User: The target is glyoxalase/bleomycin resistance protein/dioxygenase from Mycobacterium.

Target sequence: MTNLANLDCMNVQPIPEGYTSLTPFLVVDGAEAAISFYIDVFGATLVEKMAGPNDTIAHAELDFGHGRLQLSDPNPGYHLEAPGRTESVTHSVVFYCTDVDAVLARAQRAGATVREEAQTFVTGDRFGSIVDPFGQRWSIMTRVEDMDPAEREHRLASWGADNL

Starting minibinder: SREEREETAKKLLRRALEIIQKGKADEGEKREIRRLARRAAQLAADSQQLQIVARSLRELEEAMR

Here is the predicted structure of the unmutated complex.
Amino acid sequence: MTNLANLDCMNVQPIPEGYTSLTPFLVVDGAEAAISFYIDVFGATLVEKMAGPNDTIAHAELDFGHGRLQLSDPNPGYHLEAPGRTESVTHSVVFYCTDVDAVLARAQRAGATVREEAQTFVTGDRFGSIVDPFGQRWSIMTRVEDMDPAEREHRLASWGADNL
Amino acid sequence: SREEREETAKKLLRRALEIIQKGKADEGEKREIRRLARRAAQLAADSQQLQIVARSLRELEEAMR
């Protein structure tokens, strides 16, 4: 018997409930503080926290409601390094939420640097961006208006005439 | 530099938008819209606004189908 058919018969959920096919894993220097920051700023809830030596976090998982985030403190033995001190990043995470302004305000109070102030673009997208205190770059997005393709084209054309 | 990449990205987006506004794009033109928008997004990695424009232009091309 092939093993794939037998997996289905055992009622296995290959992608567990509450997960998508992608779950970011971040390495942050100061993961305990990062957990508090992500709970405070993004409204995440703690799913799991596994201690490491000297009060470090070996592994943690946060539930953001529509996705999950995993993180740890650095661990050179596994080649896990926090972001460098340069302006360059290797990734950015987009956080979709209901209120960009509230999130940015909380982030800034909690020590994040605002990269792009909140603004509503003609496409109905309100957005801003930050670098959090741990060097992670985030884009914060809220769709505030839906529109059909004809209206979207009209607005982009008008905007483009002045900006492109 | 970042500024140069973003200026190039704007030129590509302008061209893609011009093709869209012309109307009645053929298959070659639709492919060009997608290519221009993809390249612009690559060049403008630091601008969420230009990323949104590039995505919107691809969505408009998709709606032509």

Expert: Every structure and change in binding described here is predicted, not measured.

User: Does lysine in place of the binder's Ala63 help or hurt?

Expert: It is predicted to hurt badly. Ala63, late in the third helix, rests against the target's Pro149, and with lysine the binder has no reliable placement. A long, charged side chain may not fit there. The starting design remains the reference.

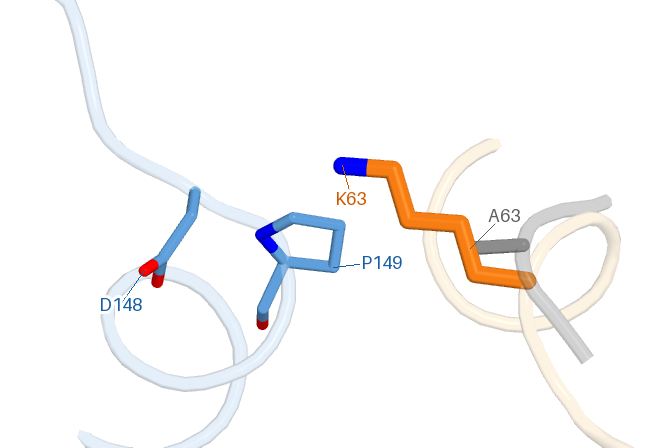
Lysine (orange) in place of Ala63 (gray), overlaid on the earlier pose, with target Asp148 and Pro149 in blue. Dashes in these pictures mark polar contacts in a single prediction; some don't hold up in repeat predictions, and the text doesn't count them.

User: Is the variant with threonine in place of Gln48 and leucine in place of Ile52 predicted to strengthen or weaken binding?

Expert: Predicted to strengthen it, so this becomes the reference. Both edits lie early in the third helix. Thr48 keeps the target's Phe127 but trades Ser139 and Met141 for backbone and side-chain hydrogen bonds to Glu116. Leu52 loses the target's Thr123 while staying against Asp125 and the hydrophobic Phe121, Phe127 and Met141. This variant alone cannot divide the credit.

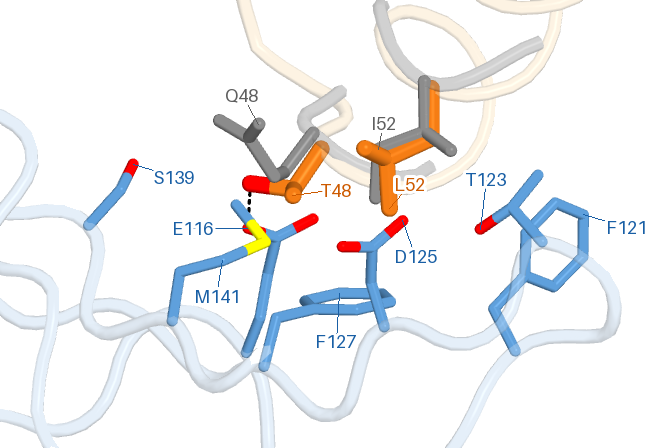
Threonine in place of Gln48 and leucine in place of Ile52, with target Glu116, Phe121, Phe127 and Met141.

User: Should I expect threonine in place of Lys10 to leave binding intact, or change it?

Expert: Expect a large change for the worse. Lys10, in the first helix, lies against the target's Leu164, and the variant finds no convincing bound arrangement. Short, branched threonine may lack the reach and suit the helix less.

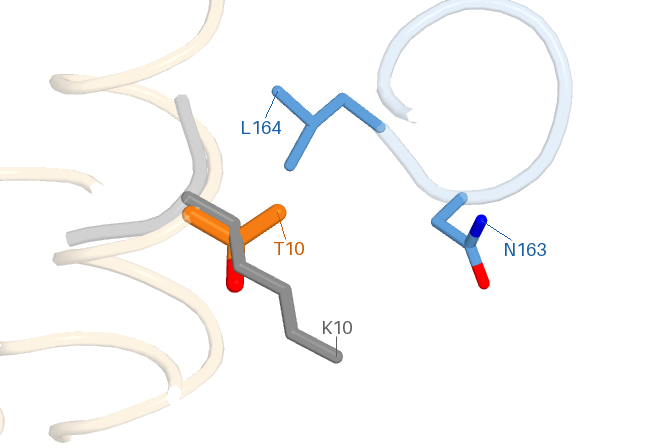
Threonine in place of Lys10, with target Asn163 and Leu164.

User: With tyrosine in place of Ser47 and methionine in place of Gln49, is binding tightened or loosened?

Expert: Greatly loosened, by the look of the prediction, which yields no dependable complex. In the reference, loop residue Ser47 grazes the target's Glu116, while Gln49 hydrogen-bonds to the target's Gln119 and touches Phe121 and Trp159. Added bulk or the lost polar group could be responsible.

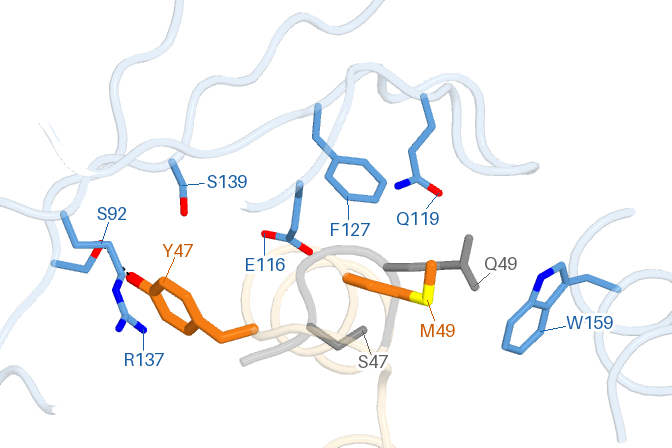
Tyrosine in place of Ser47 and methionine in place of Gln49, with target Glu116, Gln119 and Trp159.

User: If built, would a variant with valine in place of Thr48 beat the reference?

Expert: Probably not; it is predicted to fall short. Valine has nearly threonine's shape and still touches the target's Glu116 and Phe127, but the hydrogen bonds to Glu116 vanish. That suggests the hydroxyl matters.

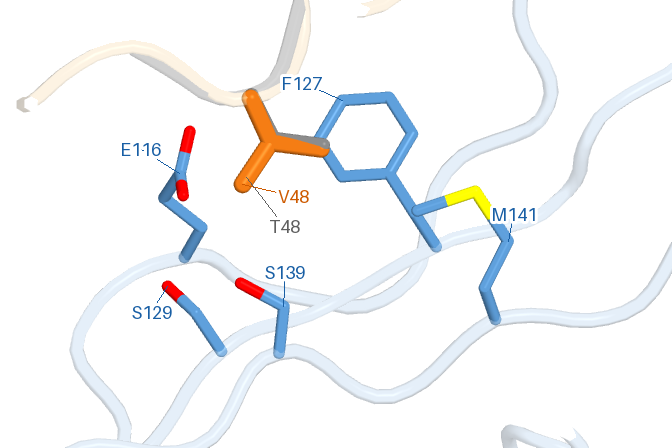
Valine in place of Thr48, with target Glu116 and Phe127.

User: True or false: alanine in place of Val53, with glutamate in place of Ser56, would outperform the reference.

Expert: True, as predicted here, and both edits carry forward. Ala53, though smaller, still meets the target's Phe121 and Trp159. Ser56, midway along the third helix, only touches the target's Arg152 and Leu156; glutamate adds a salt bridge to Arg152 and a hydrogen bond to Thr123, although it nears the like-charged Asp125. The new bonds plausibly help, but the edits are not separated.

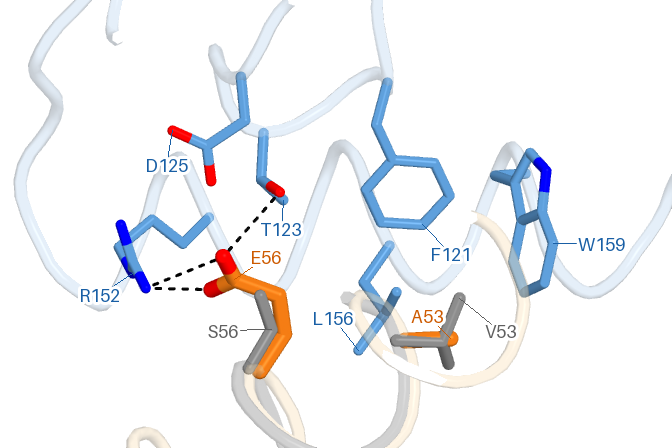
Alanine in place of Val53 and glutamate in place of Ser56, with target Phe121, Thr123, Arg152 and Trp159.

User: Does aspartate in place of Glu56 help or hurt?

Expert: It helps in the prediction, giving a new reference. The shorter acid keeps the bonds to the target's Thr123 and Arg152, nestles against that arginine, and no longer sits close to Asp125. Reduced repulsion is a likely reason.

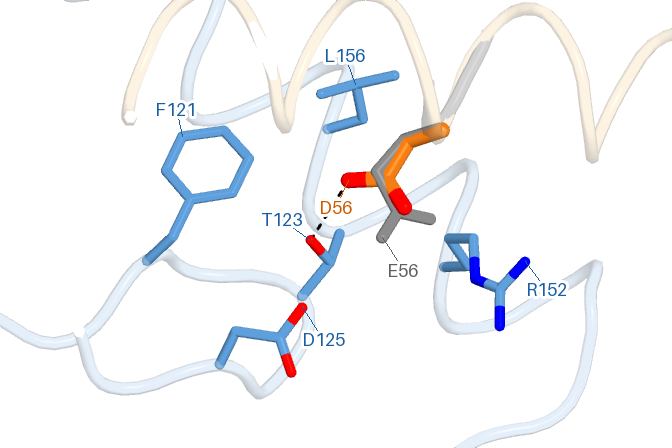
Aspartate in place of Glu56, with target Thr123, Asp125 and Arg152.

User: Is isoleucine in place of Leu52 predicted to strengthen or weaken binding?

Expert: Predicted to weaken it, so leucine earns its place independently. Both touch the target's Phe121, Asp125, Phe127 and Met141, so these partners don't explain the difference. Contacts shift elsewhere, with binder Leu13 leaving target Leu164, for example; perhaps isoleucine's branching changes how the binder sits.

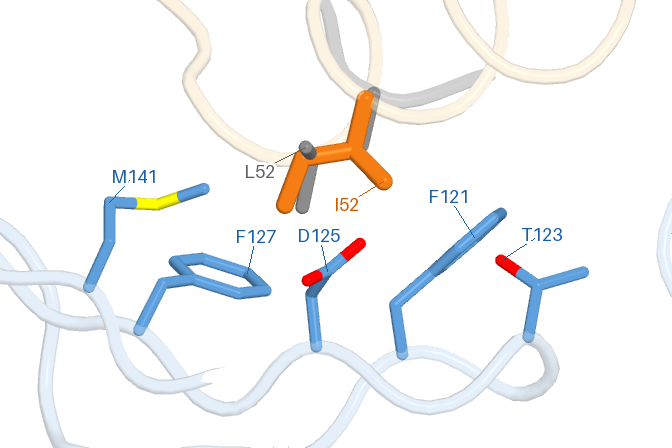
Isoleucine in place of Leu52, with target Phe121, Asp125, Phe127 and Met141.

User: Should I expect methionine in place of Asp56 and phenylalanine in place of Glu59 to leave binding intact?

Expert: No, expect it to become much worse, with no credible docking. Both binder acids form salt bridges with the target's Arg152. Replacing them together with larger hydrophobic groups probably leaves that charge without a partner.

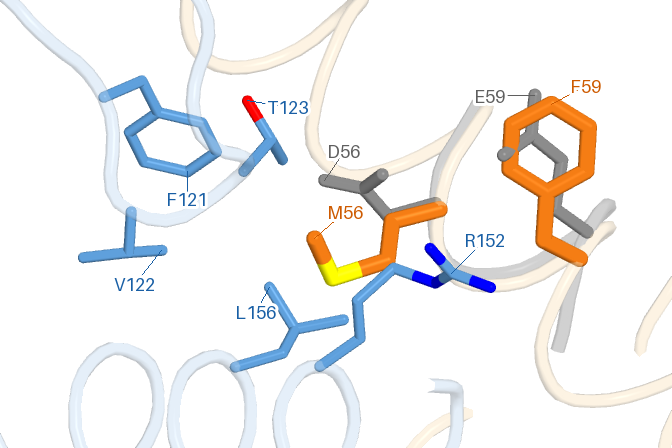
Methionine in place of Asp56 and phenylalanine in place of Glu59, with target Thr123, Arg152 and Leu156.

User: With tyrosine in place of Leu60, is binding tightened or loosened?

Expert: Sharply loosened, as modelled. Leu60 fits against the target's Pro149, Arg152 and Glu153, whereas tyrosine keeps only Glu153. The rigid ring seems too large for the spot.

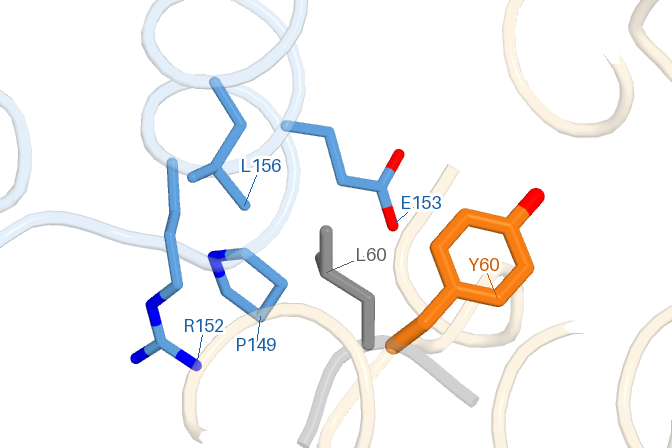
Tyrosine in place of Leu60, with target Pro149, Arg152 and Glu153.

User: Would a variant built with glutamine in place of Ile20 and proline in place of Leu57 beat the reference?

Expert: Probably not; it is predicted to fall far short, without a trustworthy bound position. Ile20 ordinarily touches the target's Glu153, and Leu57 its Leu156. Proline could break the third helix, though the polar edit in the first may also contribute.

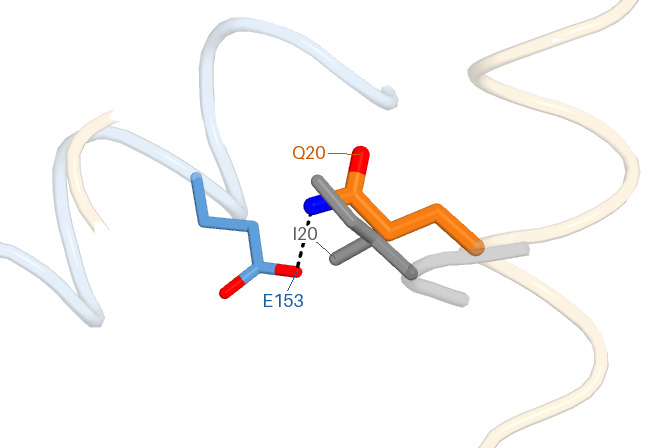
Glutamine in place of Ile20, with target Glu153.

User: True or false: tryptophan in place of Ala53 would outperform the reference.

Expert: False, it is predicted to underperform severely, and no reliable complex emerges. Ala53 faces the target's Phe121 and Trp159. Alanine and valine both fit there, but tryptophan probably crowds those rings.

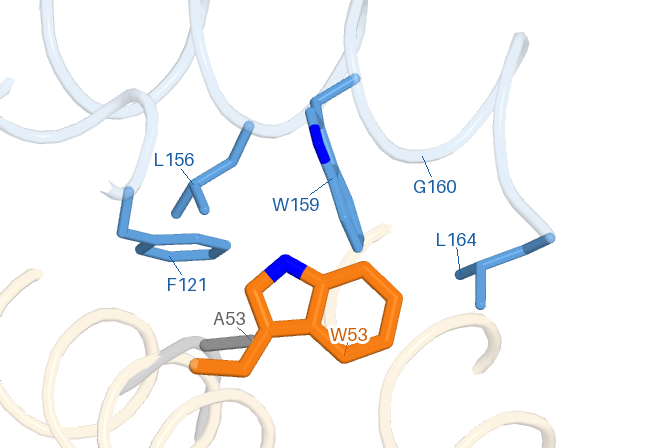
Tryptophan in place of Ala53, with target Phe121, Leu156 and Trp159.

User: Do serine in place of Ala45 and glutamate in place of Gln49 help or hurt?

Expert: Neither; predicted binding is about the same, and the reference stays. In the loop, Ser45 turns a glancing contact with the target's Arg137 into a backbone hydrogen bond. Glu49 stays against the target's Phe121 and Trp159, hydrogen-bonding to Trp159 instead of Gln119. The edits may each be neutral, or may cancel.

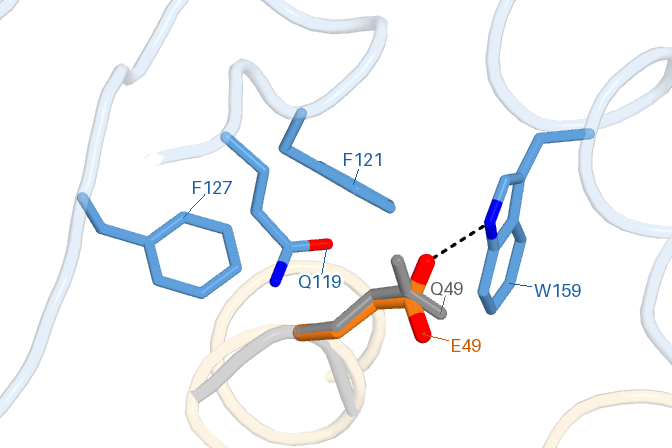
Glutamate in place of Gln49, with target Gln119, Phe121 and Trp159.

User: Are tyrosine in place of Lys10 and methionine in place of Ala63 predicted to strengthen or weaken binding?

Expert: Predicted to weaken it greatly. Tyr10 keeps the target's Leu164 and adds Trp159, and Met63 still touches the target's Pro149. However, binder Leu13 and Gln21 lose target Leu164 and Ala157, and Gln49 loses its bond to target Gln119. Either larger residue might nudge the binder out of position.

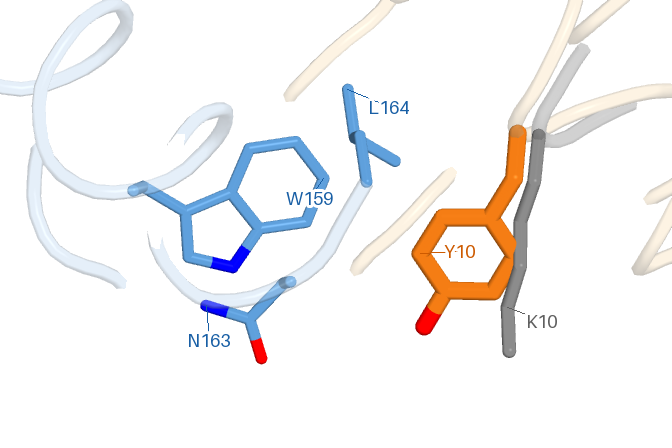
Tyrosine in place of Lys10, with target Trp159, Asn163 and Leu164.

User: Should I expect isoleucine in place of Glu59 to leave binding intact, or change it?

Expert: Expect a change for the better, making this the reference. A salt bridge to the target's Arg152 gives way to packing against it. Binder Asp56 already pairs with that charge, so covering the arginine's hydrocarbon stretch may be worth more than another acid.

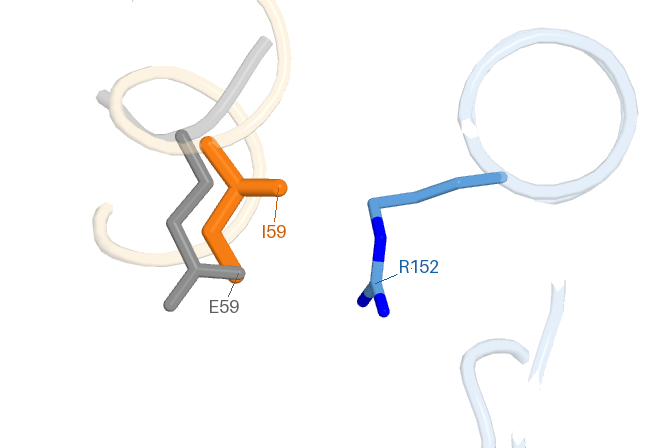
Isoleucine in place of Glu59, with target Arg152.

User: With tyrosine in place of Thr48 and glutamine in place of Asp56, is binding tightened or loosened?

Expert: Much loosened, going by the prediction. Tyr48 gains the target's Val94, Ser139 and Met141 but loses the side-chain bond to Glu116. Gln56 offers the target's Arg152 a hydrogen bond instead of a salt bridge, and binder Arg55 loses its bridge to target Asp125. Extra packing apparently cannot replace these polar pairings.

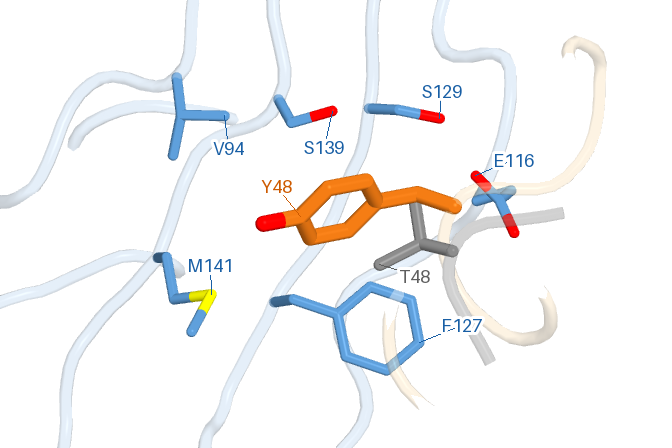
Tyrosine in place of Thr48, with target Val94, Glu116, Phe127, Ser139 and Met141.

User: Which design is best overall, and what does this target want?

Expert: The best carries Thr48, Leu52, Ala53, Asp56 and Ile59, and is predicted to bind far better than the start.

Its sequence: SREEREETAKKLLRRALEIIQKGKADEGEKREIRRLARRAAQLAADSTQLQLAARDLRILEEAMR

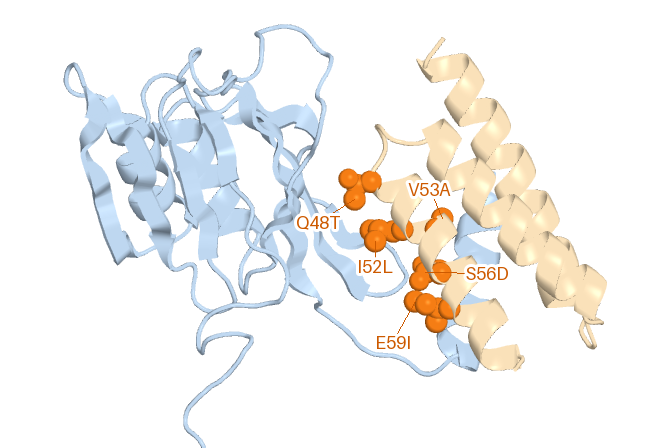
The final complex, with the target pale blue, the binder pale orange and side chains that differ from the start as orange spheres.

The predictions favor an interface carried by the binder's third helix. They prefer a small hydroxyl-bearing residue at 48 for target Glu116, leucine at 52 for the target's Phe121, Phe127 and Met141, and a small residue at 53 beside target Trp159. Glutamine suits 49, where glutamate also appears tolerated. Around target Arg152, they favor a short acid at 56, with isoleucine at 59 and leucine at 60. At the edges, Lys10 and Ala63 are best kept.

They argue against large rings at 48, 53 and 60, long side chains at 63, proline within the helix, and removing the acid at 56, though several of these warnings rest on paired edits.